The target was UPF0234 protein COU74_00620, a bacterial protein.

Target sequence: MAKEHSMDITIQFDFQELKNAVEQTKKEAVNRFDLKDANVEIELSEDNIKITAQSEMQIDSIHGILIKKMISRSVSPLVLKREPAKEIGGMRMREEMKLIKALDQENGKKIANIIRESFPKSKPNIQGDTVRVTSQSIDELQQIIATLRADEKLALPLEFGNYR
Starting binder sequence: ESEEERQRRFQEALDKAVRLAHEEEQFGGNYERLSIELNEKSAEILSKFSIEELREFGSFLTKEEGINEKFYLNILQIIYNLVKEKEKEEKQ

Co-folded model of the target and the binder:
Amino acid sequence: MAKEHSMDITIQFDFQELKNAVEQTKKEAVNRFDLKDANVEIELSEDNIKITAQSEMQIDSIHGILIKKMISRSVSPLVLKREPAKEIGGMRMREEMKLIKALDQENGKKIANIIRESFPKSKPNIQGDTVRVTSQSIDELQQIIATLRADEKLALPLEFGNYR
Amino acid sequence: ESEEERQRRFQEALDKAVRLAHEEEQFGGNYERLSIELNEKSAEILSKFSIEELREFGSFLTKEEGINEKFYLNILQIIYNLVKEKEKEEKQ
């Protein structure tokens, strides 16, 4: 009889660390010669980040700084879902980035279906904002992780943990 | 190592990863379909960078034009996971 193993699939990050990354981004932007006179504004709210500058190129530069700070603070870059920048008057551009904060029901079902189709001996179970996967093989759990990370339809900041 | 030399190494690594993705399409893959093999080979290329270089590589990618969005996000995910793995190893 094979022993059962499990792991949890979630989306979560430390919001304070994201806030810290945003503050570090603001500080670096003030010192960049290409950004210091751009009237850069970076606004973090519960569900999004808004970046305002004078051009898309400047917004891309700020985004790059933010990605570096997020990685340094263990916040996945995939937490940010970028929307196209828009003109907002006064020769200014604004981009909104939505925060992917949790695994919703739709994506939980997608993940469970992918696992059922590719790993029919495994047992995915949706528990609120978590998908728990049970398998008789640790190797199979690792293959499931690799498969989900390679799935282009998901593009989600998935975290894998609580191994048993 | 100079900043110019580091950026050349970043570009070389990115070009290698892009060529791997292009070859995947030639073997019947859709450019919208990533693969475990592509991820493993891309991670091998990127694993040669230090933790700090990997953080800078994420910023470098944002400035590159013409990169497919799905490929860009996939490379960012690989960088993030590599940094987490390397930090874990340094604690041991």
């Amino acid at each position: 009889m094979a022993k059962e193993h499990s792991m949890d699939i979630t989306i979560q990050f430390d919001f304070q660390e994201l806030k810290n990354a945003v503050e570090q981004t603001k500080k670096e932007a003030v010192n960049r010669f290409d950004l210091k006179d751009a009237n850069v504004e970076i606004e973090l709210s519960e569900d999004n980040i808004k970046i305002t500058a004078q051009s898309e190129m400047q917004i891309d530069s700020i985004h790059g700084i933010l990605i570096k700070k997020m990685i340094s603070r263990s916040v996945s870059p995939l937490v940010l879902k970028r929307e196209p920048a828009k003109e907002i008057g006064g020769m200014r551009m604004r981009e909104e980035m939505k925060l992917i904060k949790a695994l919703d029901q739709e994506n939980g079902k997608k993940i469970a279906n992918i696992i059922r189709e590719s790993f029919p001996k495994s047992k995915p179970n949706i528990q609120g904002d978590t998908v728990r996967v049970t398998s008789q093989s640790i190797d199979e759990l690792q293959q499931i992780i690799a498969t989900l990370r390679a799935d282009e339809k998901l593009a989600l900041p998935l975290e894998f943990g609580n191994y048993r | 190592e100079s900043e110019e030399e580091r950026q050349r190494r970043f570009q070389e690594a990115l070009d290698k990863a892009v060529r791997l993705a292009h070859e995947e399409e030639q073997f019947g893959g859709n450019y919208e379909r990533l693969s475990i093999e592509l991820n493993e080979k891309s991670a091998e290329i990127l694993s040669k960078f230090s933790i700090e270089e990997l953080r800078e590589f994420g910023s470098f990618l944002t400035k590159e034009e013409g990169i497919n969005e799905k490929f860009y996000l996939n490379i960012l995910q690989i960088i993030y996971n590599l940094v987490k793995e390397k930090e874990k190893e340094e604690k041991q």

All structures and binding changes described here came from computational models; none was measured, and whether any of these designs binds in reality is unknown.

## Variant 1: p.Val83Met

The starting design served as the parent. On the binder's helix 4, Val83 was replaced by methionine. In the parent, Val83 packed against the target's Ile71. Introducing p.Val83Met gave a large predicted decline in binding, and the parent was retained. The modelled pose shifted, leaving Met83 with only a marginal contact to Ile71, while binder Glu56 lost its salt bridge with the target's Lys68. The longer side chain probably fitted poorly where valine had sat.

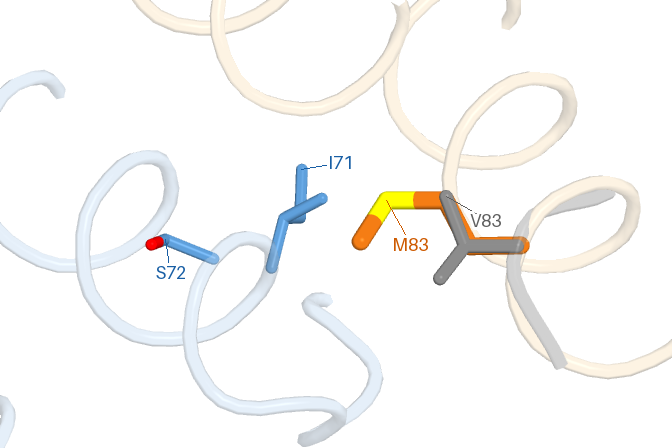
Close-up of p.Val83Met with target residues Ile71 and Ser72; the old side chain is gray, the new one orange and the target's residues blue. Dashes in these pictures mark polar contacts in a single prediction; the text counts only contacts that most of the models share.

## Variant 2: p.Arg33Tyr

This replacement exchanged a charged residue for an aromatic one on helix 2 of the binder. Arg33 had made no lasting contact with the target. Once p.Arg33Tyr was made, the predicted interaction with the target was severely undermined, so arginine stayed in the parent. Tyr33 also made no steady contact, and the one gain was elsewhere, with binder Asn81 packing against the target's Arg149. The contacts do not explain the loss.

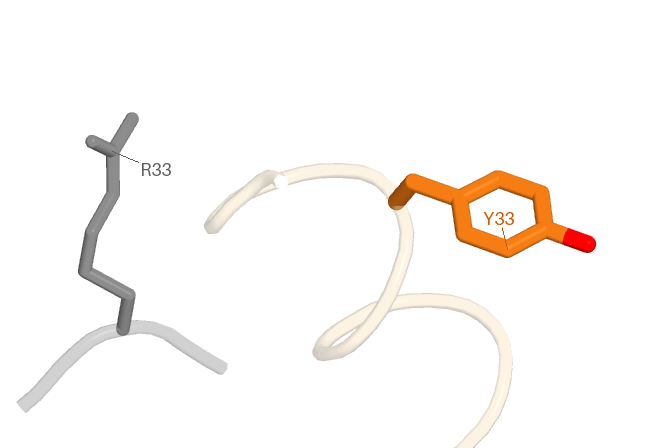
Close-up of p.Arg33Tyr, with no target residue near enough to be drawn.

## Variant 3: p.Lys84Asp

Lys84, on helix 4 of the binder, formed a salt bridge with the target's Glu159. The replacement put a negative charge in place of a positive one. Following p.Lys84Asp, the binder was predicted to bind the target far less tightly, and the parent was unchanged. The model no longer placed the binder reliably, so no new contacts can be described. A likely reason is repulsion between Asp84 and Glu159, two acidic residues where there had been an opposite-charge pair.

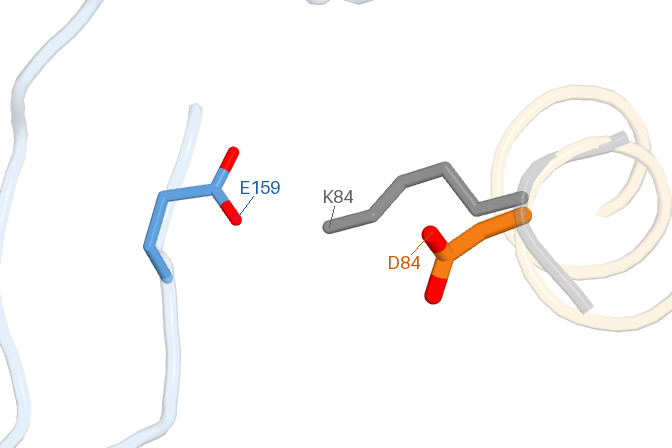
Close-up of p.Lys84Asp, laid onto the earlier design's pose, with target residue Glu159.

## Variant 4: p.Glu56Arg

Another charge reversal followed, this time on helix 3. The parent's Glu56 formed a salt bridge with the target's Lys68. Introducing p.Glu56Arg produced a large predicted decline in binding, and glutamate was kept. The binder again had no dependable modelled placement. Arginine would bring a positive charge towards the positive Lys68, which plausibly accounts for the loss.

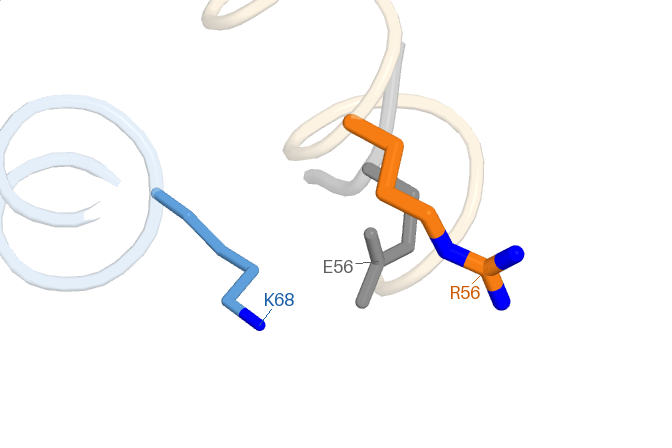
Close-up of p.Glu56Arg, laid onto the earlier design's pose, with target residue Lys68.

## Variant 5: p.Ser59Gln

Ser59, also on helix 3 of the binder, packed against the target's Gly64. Glutamine is longer but, like serine, polar and uncharged. Once p.Ser59Gln was made, the interaction with the target was predicted to be badly undermined, and the replacement was not carried forward. With no trustworthy pose for the variant, the cause remains open; the added length, without any charge to attract the target's basic residues, may have been a burden.

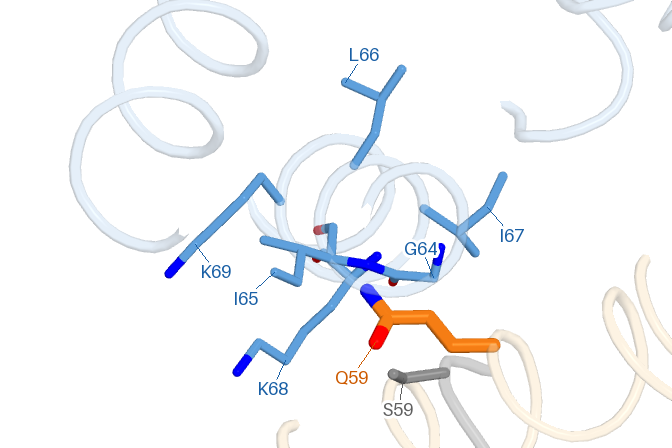
Close-up of p.Ser59Gln, laid onto the earlier design's pose, with target residues Gly64, Ile65, Leu66, Ile67, Lys68 and Lys69.

## Variant 6: p.Arg33His

Position 33 on helix 2 was revisited, with histidine replacing the arginine that had no steady partner on the target. Following p.Arg33His, the binder was predicted to bind the target about as tightly as the parent, which was left as it was. His33 gained no lasting contact either. That is consistent with a position outside the main interface, although the poor prediction for tyrosine shows that not every side chain was tolerated there.

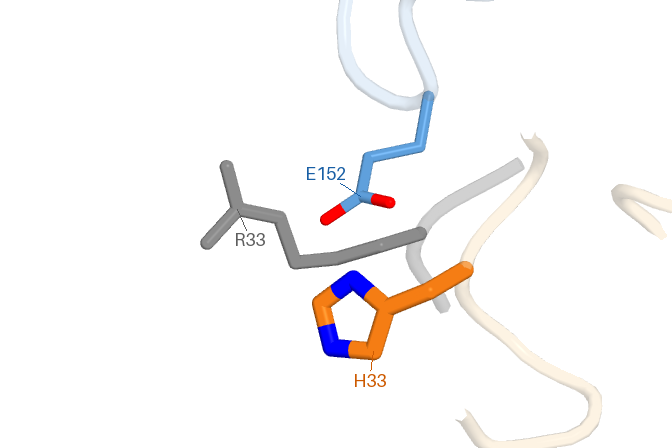
Close-up of p.Arg33His with target residue Glu152.

## Variant 7: p.Ile79Leu

Ile79, on helix 4 of the binder, had only a slight contact with the target's Ile71. Leucine has the same size and greasiness but a different shape. Introducing p.Ile79Leu gave a large predicted decline in binding, and isoleucine remained. Leu79 had no steady contact with the target. Elsewhere, binder Ile36 no longer packed against the target's Ala146, and binder Arg55 lost its hydrogen bond to Ser72. The change in side-chain shape may have disturbed these neighbours.

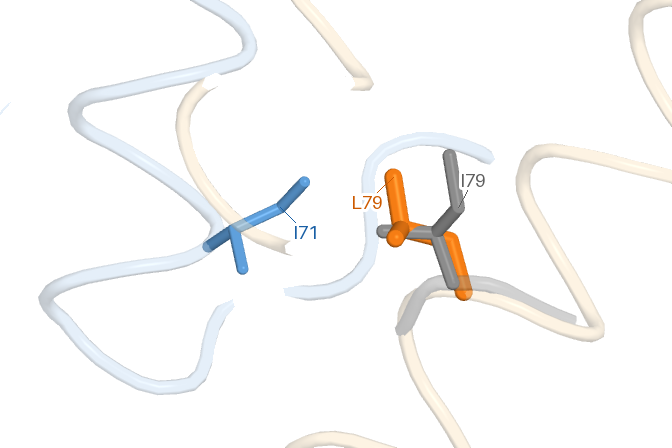
Close-up of p.Ile79Leu with target residue Ile71.

## Variant 8: p.Val83Ile

Here the valine that packed against the target's Ile71 was replaced by isoleucine, a similar residue one carbon larger. Once p.Val83Ile was made, the predicted interaction was again strongly undermined, and valine was kept. Ile83 still packed against Ile71, but binder Arg55 lost its hydrogen bond to Ser72 and binder Ser59 its contact with Gly64. As with methionine, extra bulk at this position may have been the difficulty, though the local contact alone would not have revealed it.

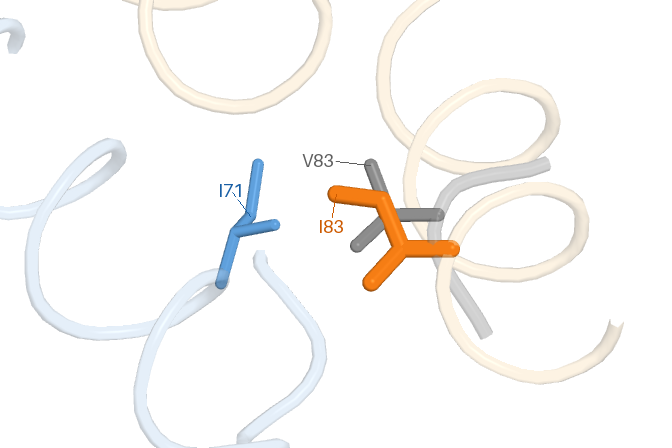
Close-up of p.Val83Ile with target residue Ile71.

## Variant 9: p.Arg55Ala

Arg55, on helix 3 of the binder, packed against the target's Ser72 and hydrogen-bonded to it. Alanine removed both the charge and most of the side chain. Following p.Arg55Ala, the binder was predicted to bind the target more tightly. The replacement was carried forward, and the Ala55 design became the parent.

Ala55 packed against the target's Lys68, Ile71 and Ser72. Binder Ser59 now hydrogen-bonded to the backbone of Gly64, Ile79 packed against Ile71, and Glu87 hydrogen-bonded to Ser74, although binder Tyr80 lost a hydrogen bond to the backbone of Ser74. Removing a bulky positive charge beside Lys68 probably helped.

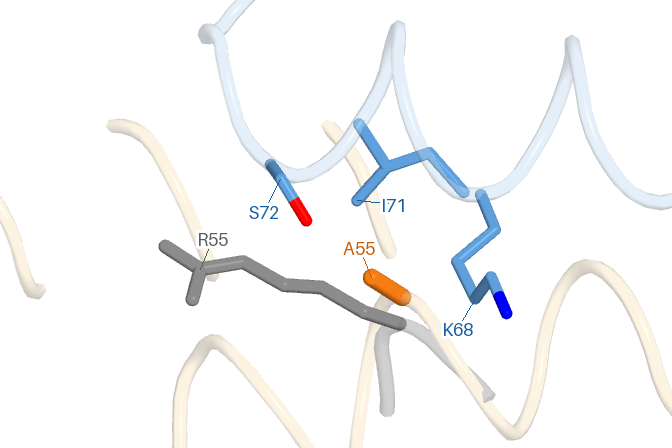
Close-up of p.Arg55Ala with target residues Lys68, Ile71 and Ser72.

## Variant 10: p.Gln77Lys

In the new parent, Gln77 on helix 4 packed against the target's Leu78 and Arg149. Introducing p.Gln77Lys brought no clear predicted shift in binding, and glutamine was retained. Lys77 kept its contact with Leu78 and hydrogen-bonded to the backbone of the target's Arg149, Asp151 and Leu154. These gains may have been offset by placing a second positive charge near Arg149.

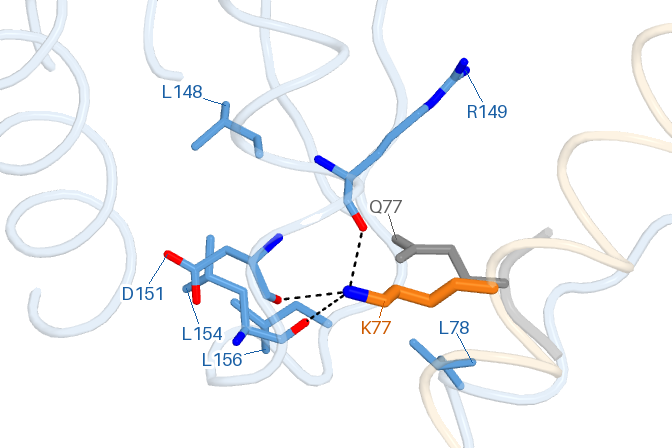
Close-up of p.Gln77Lys with target residues Leu78, Leu148, Arg149, Asp151, Leu154 and Leu156.

## Variant 11: p.Leu54Thr

Leu54, on helix 3 of the binder, made only a glancing contact with the target's Ile71. Once p.Leu54Thr was made, the interaction with the target was predicted to be heavily undermined, and the parent kept its leucine. No reliable pose remained to compare. Threonine is smaller and more polar, so a loss of greasy surface is a plausible cause, possibly within the binder itself.

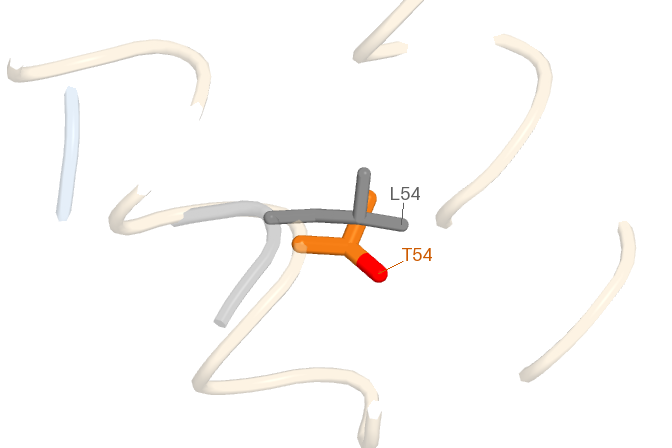
Close-up of p.Leu54Thr, with no target residue near enough to be drawn.

## Variant 12: p.Glu56Gln

Glu56 still packed against the target's Lys68 and formed a salt bridge with it. Glutamine is almost the same size but carries no charge. Following p.Glu56Gln, the binder was predicted to bind the target far less tightly, and glutamate stayed. The model again gave no dependable placement. Because size barely changed, the missing negative charge opposite Lys68 is the likeliest reason, in keeping with the earlier arginine result.

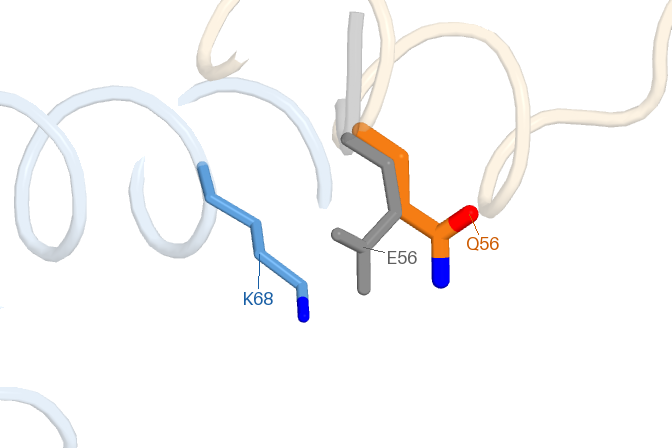
Close-up of p.Glu56Gln with target residue Lys68.

## Variant 13: p.Asn39Arg

On helix 2, Asn39 hydrogen-bonded to the backbone of the target's Arg149 and packed against Ala150. Introducing p.Asn39Arg gave a predicted decline in binding, and the replacement was dropped. Arg39 kept both contacts and also packed against Arg149. Two positive side chains brought together there may have cost more than the added contact returned.

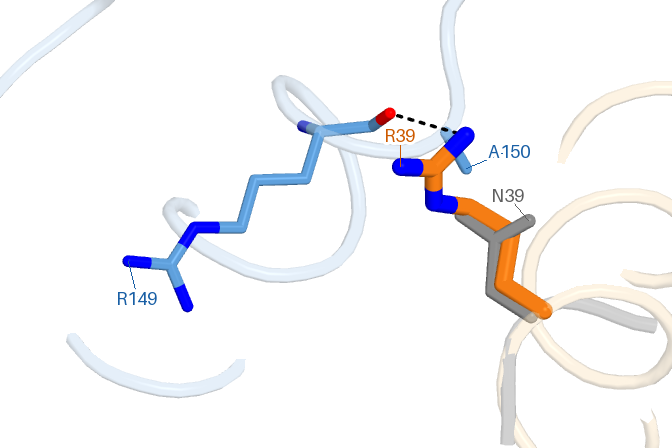
Close-up of p.Asn39Arg with target residues Arg149 and Ala150.

## Variant 14: p.Asn39Ile

The same asparagine was next replaced by a greasy residue. Once p.Asn39Ile was made, the interaction was predicted to be undermined, and the parent still carried Asn39. Ile39 packed against the target's Ala150 but lost the hydrogen bond to the backbone of Arg149, which its side chain cannot make. That loss probably contributed.

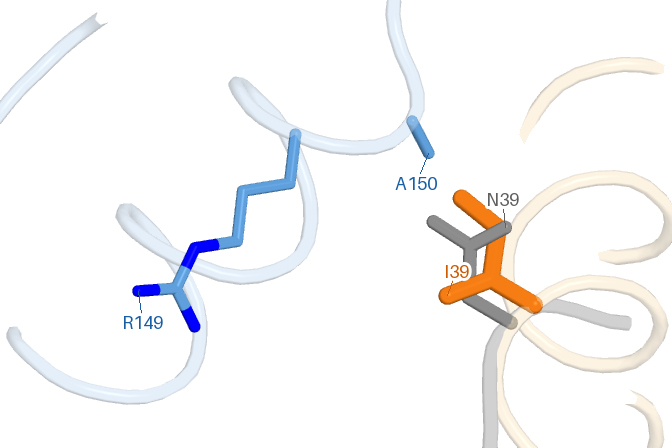
Close-up of p.Asn39Ile with target residues Arg149 and Ala150.

## Variant 15: p.Ser59Glu

In the Ala55 parent, Ser59 on helix 3 hydrogen-bonded to the backbone of the target's Gly64. Glutamate is longer and negatively charged. Following p.Ser59Glu, the binder was predicted to bind the target more tightly, and the replacement joined p.Arg55Ala in a new parent. Glu59 formed salt bridges with the target's Arg32 and Lys68 and packed against Gly64, Ile65 and Lys68, despite lying near the acidic Glu28. Its attraction to two basic residues probably outweighed that repulsion.

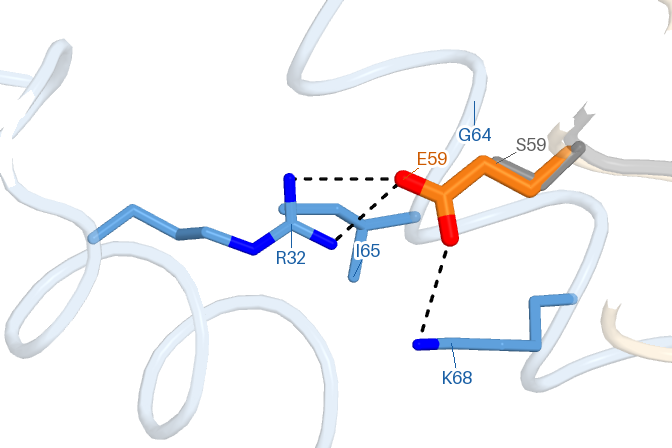
Close-up of p.Ser59Glu with target residues Arg32, Gly64, Ile65 and Lys68.

## Variant 16: p.Ser35Ala

Ser35, on helix 2 of the binder, had a marginal contact with the target's Ala150. Introducing p.Ser35Ala led to a predicted decline in binding, so serine was kept. Ala35 had the same marginal contact, and binder Asn39 even gained packing against Ala150. Nothing in the contacts accounts for the decline.

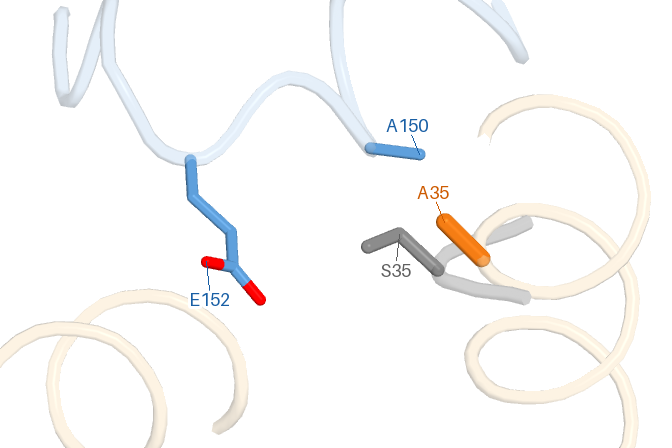
Close-up of p.Ser35Ala with target residues Ala150 and Glu152.

## Variant 17: p.Glu44Ala

Glu44, also on helix 2, had no steady contact with the target. Once p.Glu44Ala was made, the predicted interaction was preserved much as in the parent, which was not altered. Ala44 made no steady contact either, as might be expected of a position away from the interface.

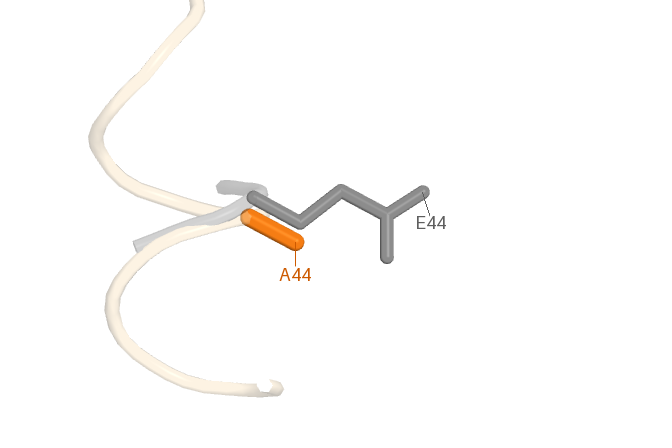
Close-up of p.Glu44Ala, with no target residue near enough to be drawn.

## Variant 18: p.Lys70Gly

Lys70, on helix 4 of the binder, packed against the target's Glu152 and formed a salt bridge with it. Glycine has no side chain to do either. Following p.Lys70Gly, the binder was nevertheless predicted to bind about as tightly as the parent, and lysine was retained. Gly70 lost the contact, while binder Glu32 hydrogen-bonded to the target's Ser118 and Asn39 to the backbone of Arg149. These gains may have compensated for the lost salt bridge.

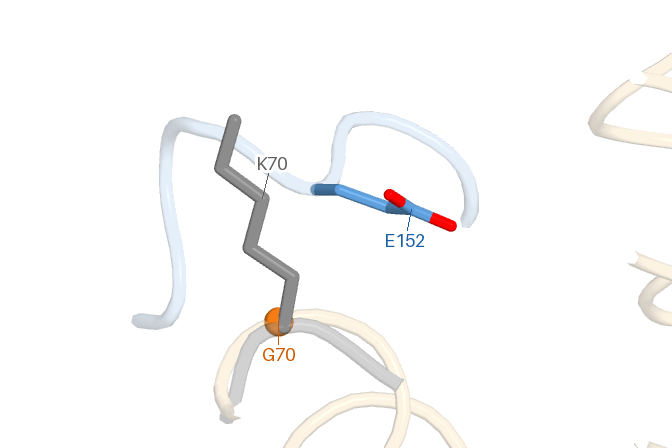
Close-up of p.Lys70Gly with target residue Glu152.

## The resulting design

The best design carried p.Arg55Ala and p.Ser59Glu, and its predicted binding was far better than that of the starting design.

Final binder sequence: ESEEERQRRFQEALDKAVRLAHEEEQFGGNYERLSIELNEKSAEILSKFSIEELAEFGEFLTKEEGINEKFYLNILQIIYNLVKEKEKEEKQ

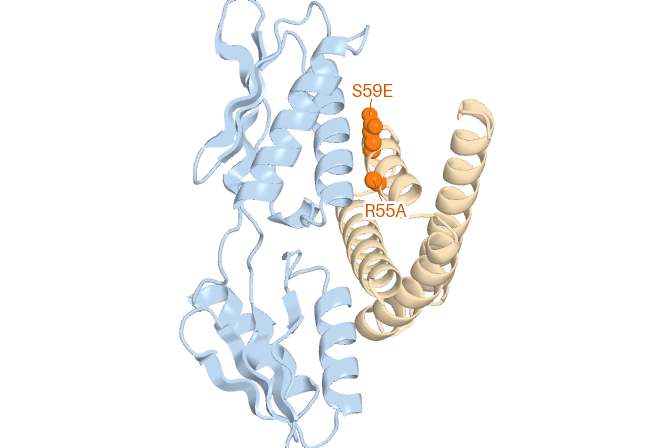
The whole final complex, with the target pale blue, the binder pale orange and the side chains that differ from the start shown as orange spheres.

## What this target wants from a binder

The predictions favored a helix 3 that meets the target's basic patch with acidic side chains. Glu56 faced Lys68, and neither a neutral nor a positive substitute was tolerated. At position 59, glutamate reached Arg32 and Lys68 and was favored over serine; glutamine fared badly, though it was tried while Arg55 was still present. Between them, position 55 favored small alanine over arginine.

On helix 4, the predictions favored valine at 83 and isoleucine at 79 beside the target's Ile71; even closely related greasy residues were costly. Lysine at 84 suited Glu159, and aspartate there should be avoided. Position 39 on helix 2 favored asparagine, which is compact and able to hydrogen-bond to the backbone of Arg149, over arginine or isoleucine.

Positions 44, 70 and 77 tolerated the single replacement tried at each, so a visible contact, such as that of Lys70 with Glu152, was not always essential. Conversely, Arg33, Ser35 and Leu54 touched the target little or not at all, yet some replacements there were predicted to be harmful. Such positions deserve caution too.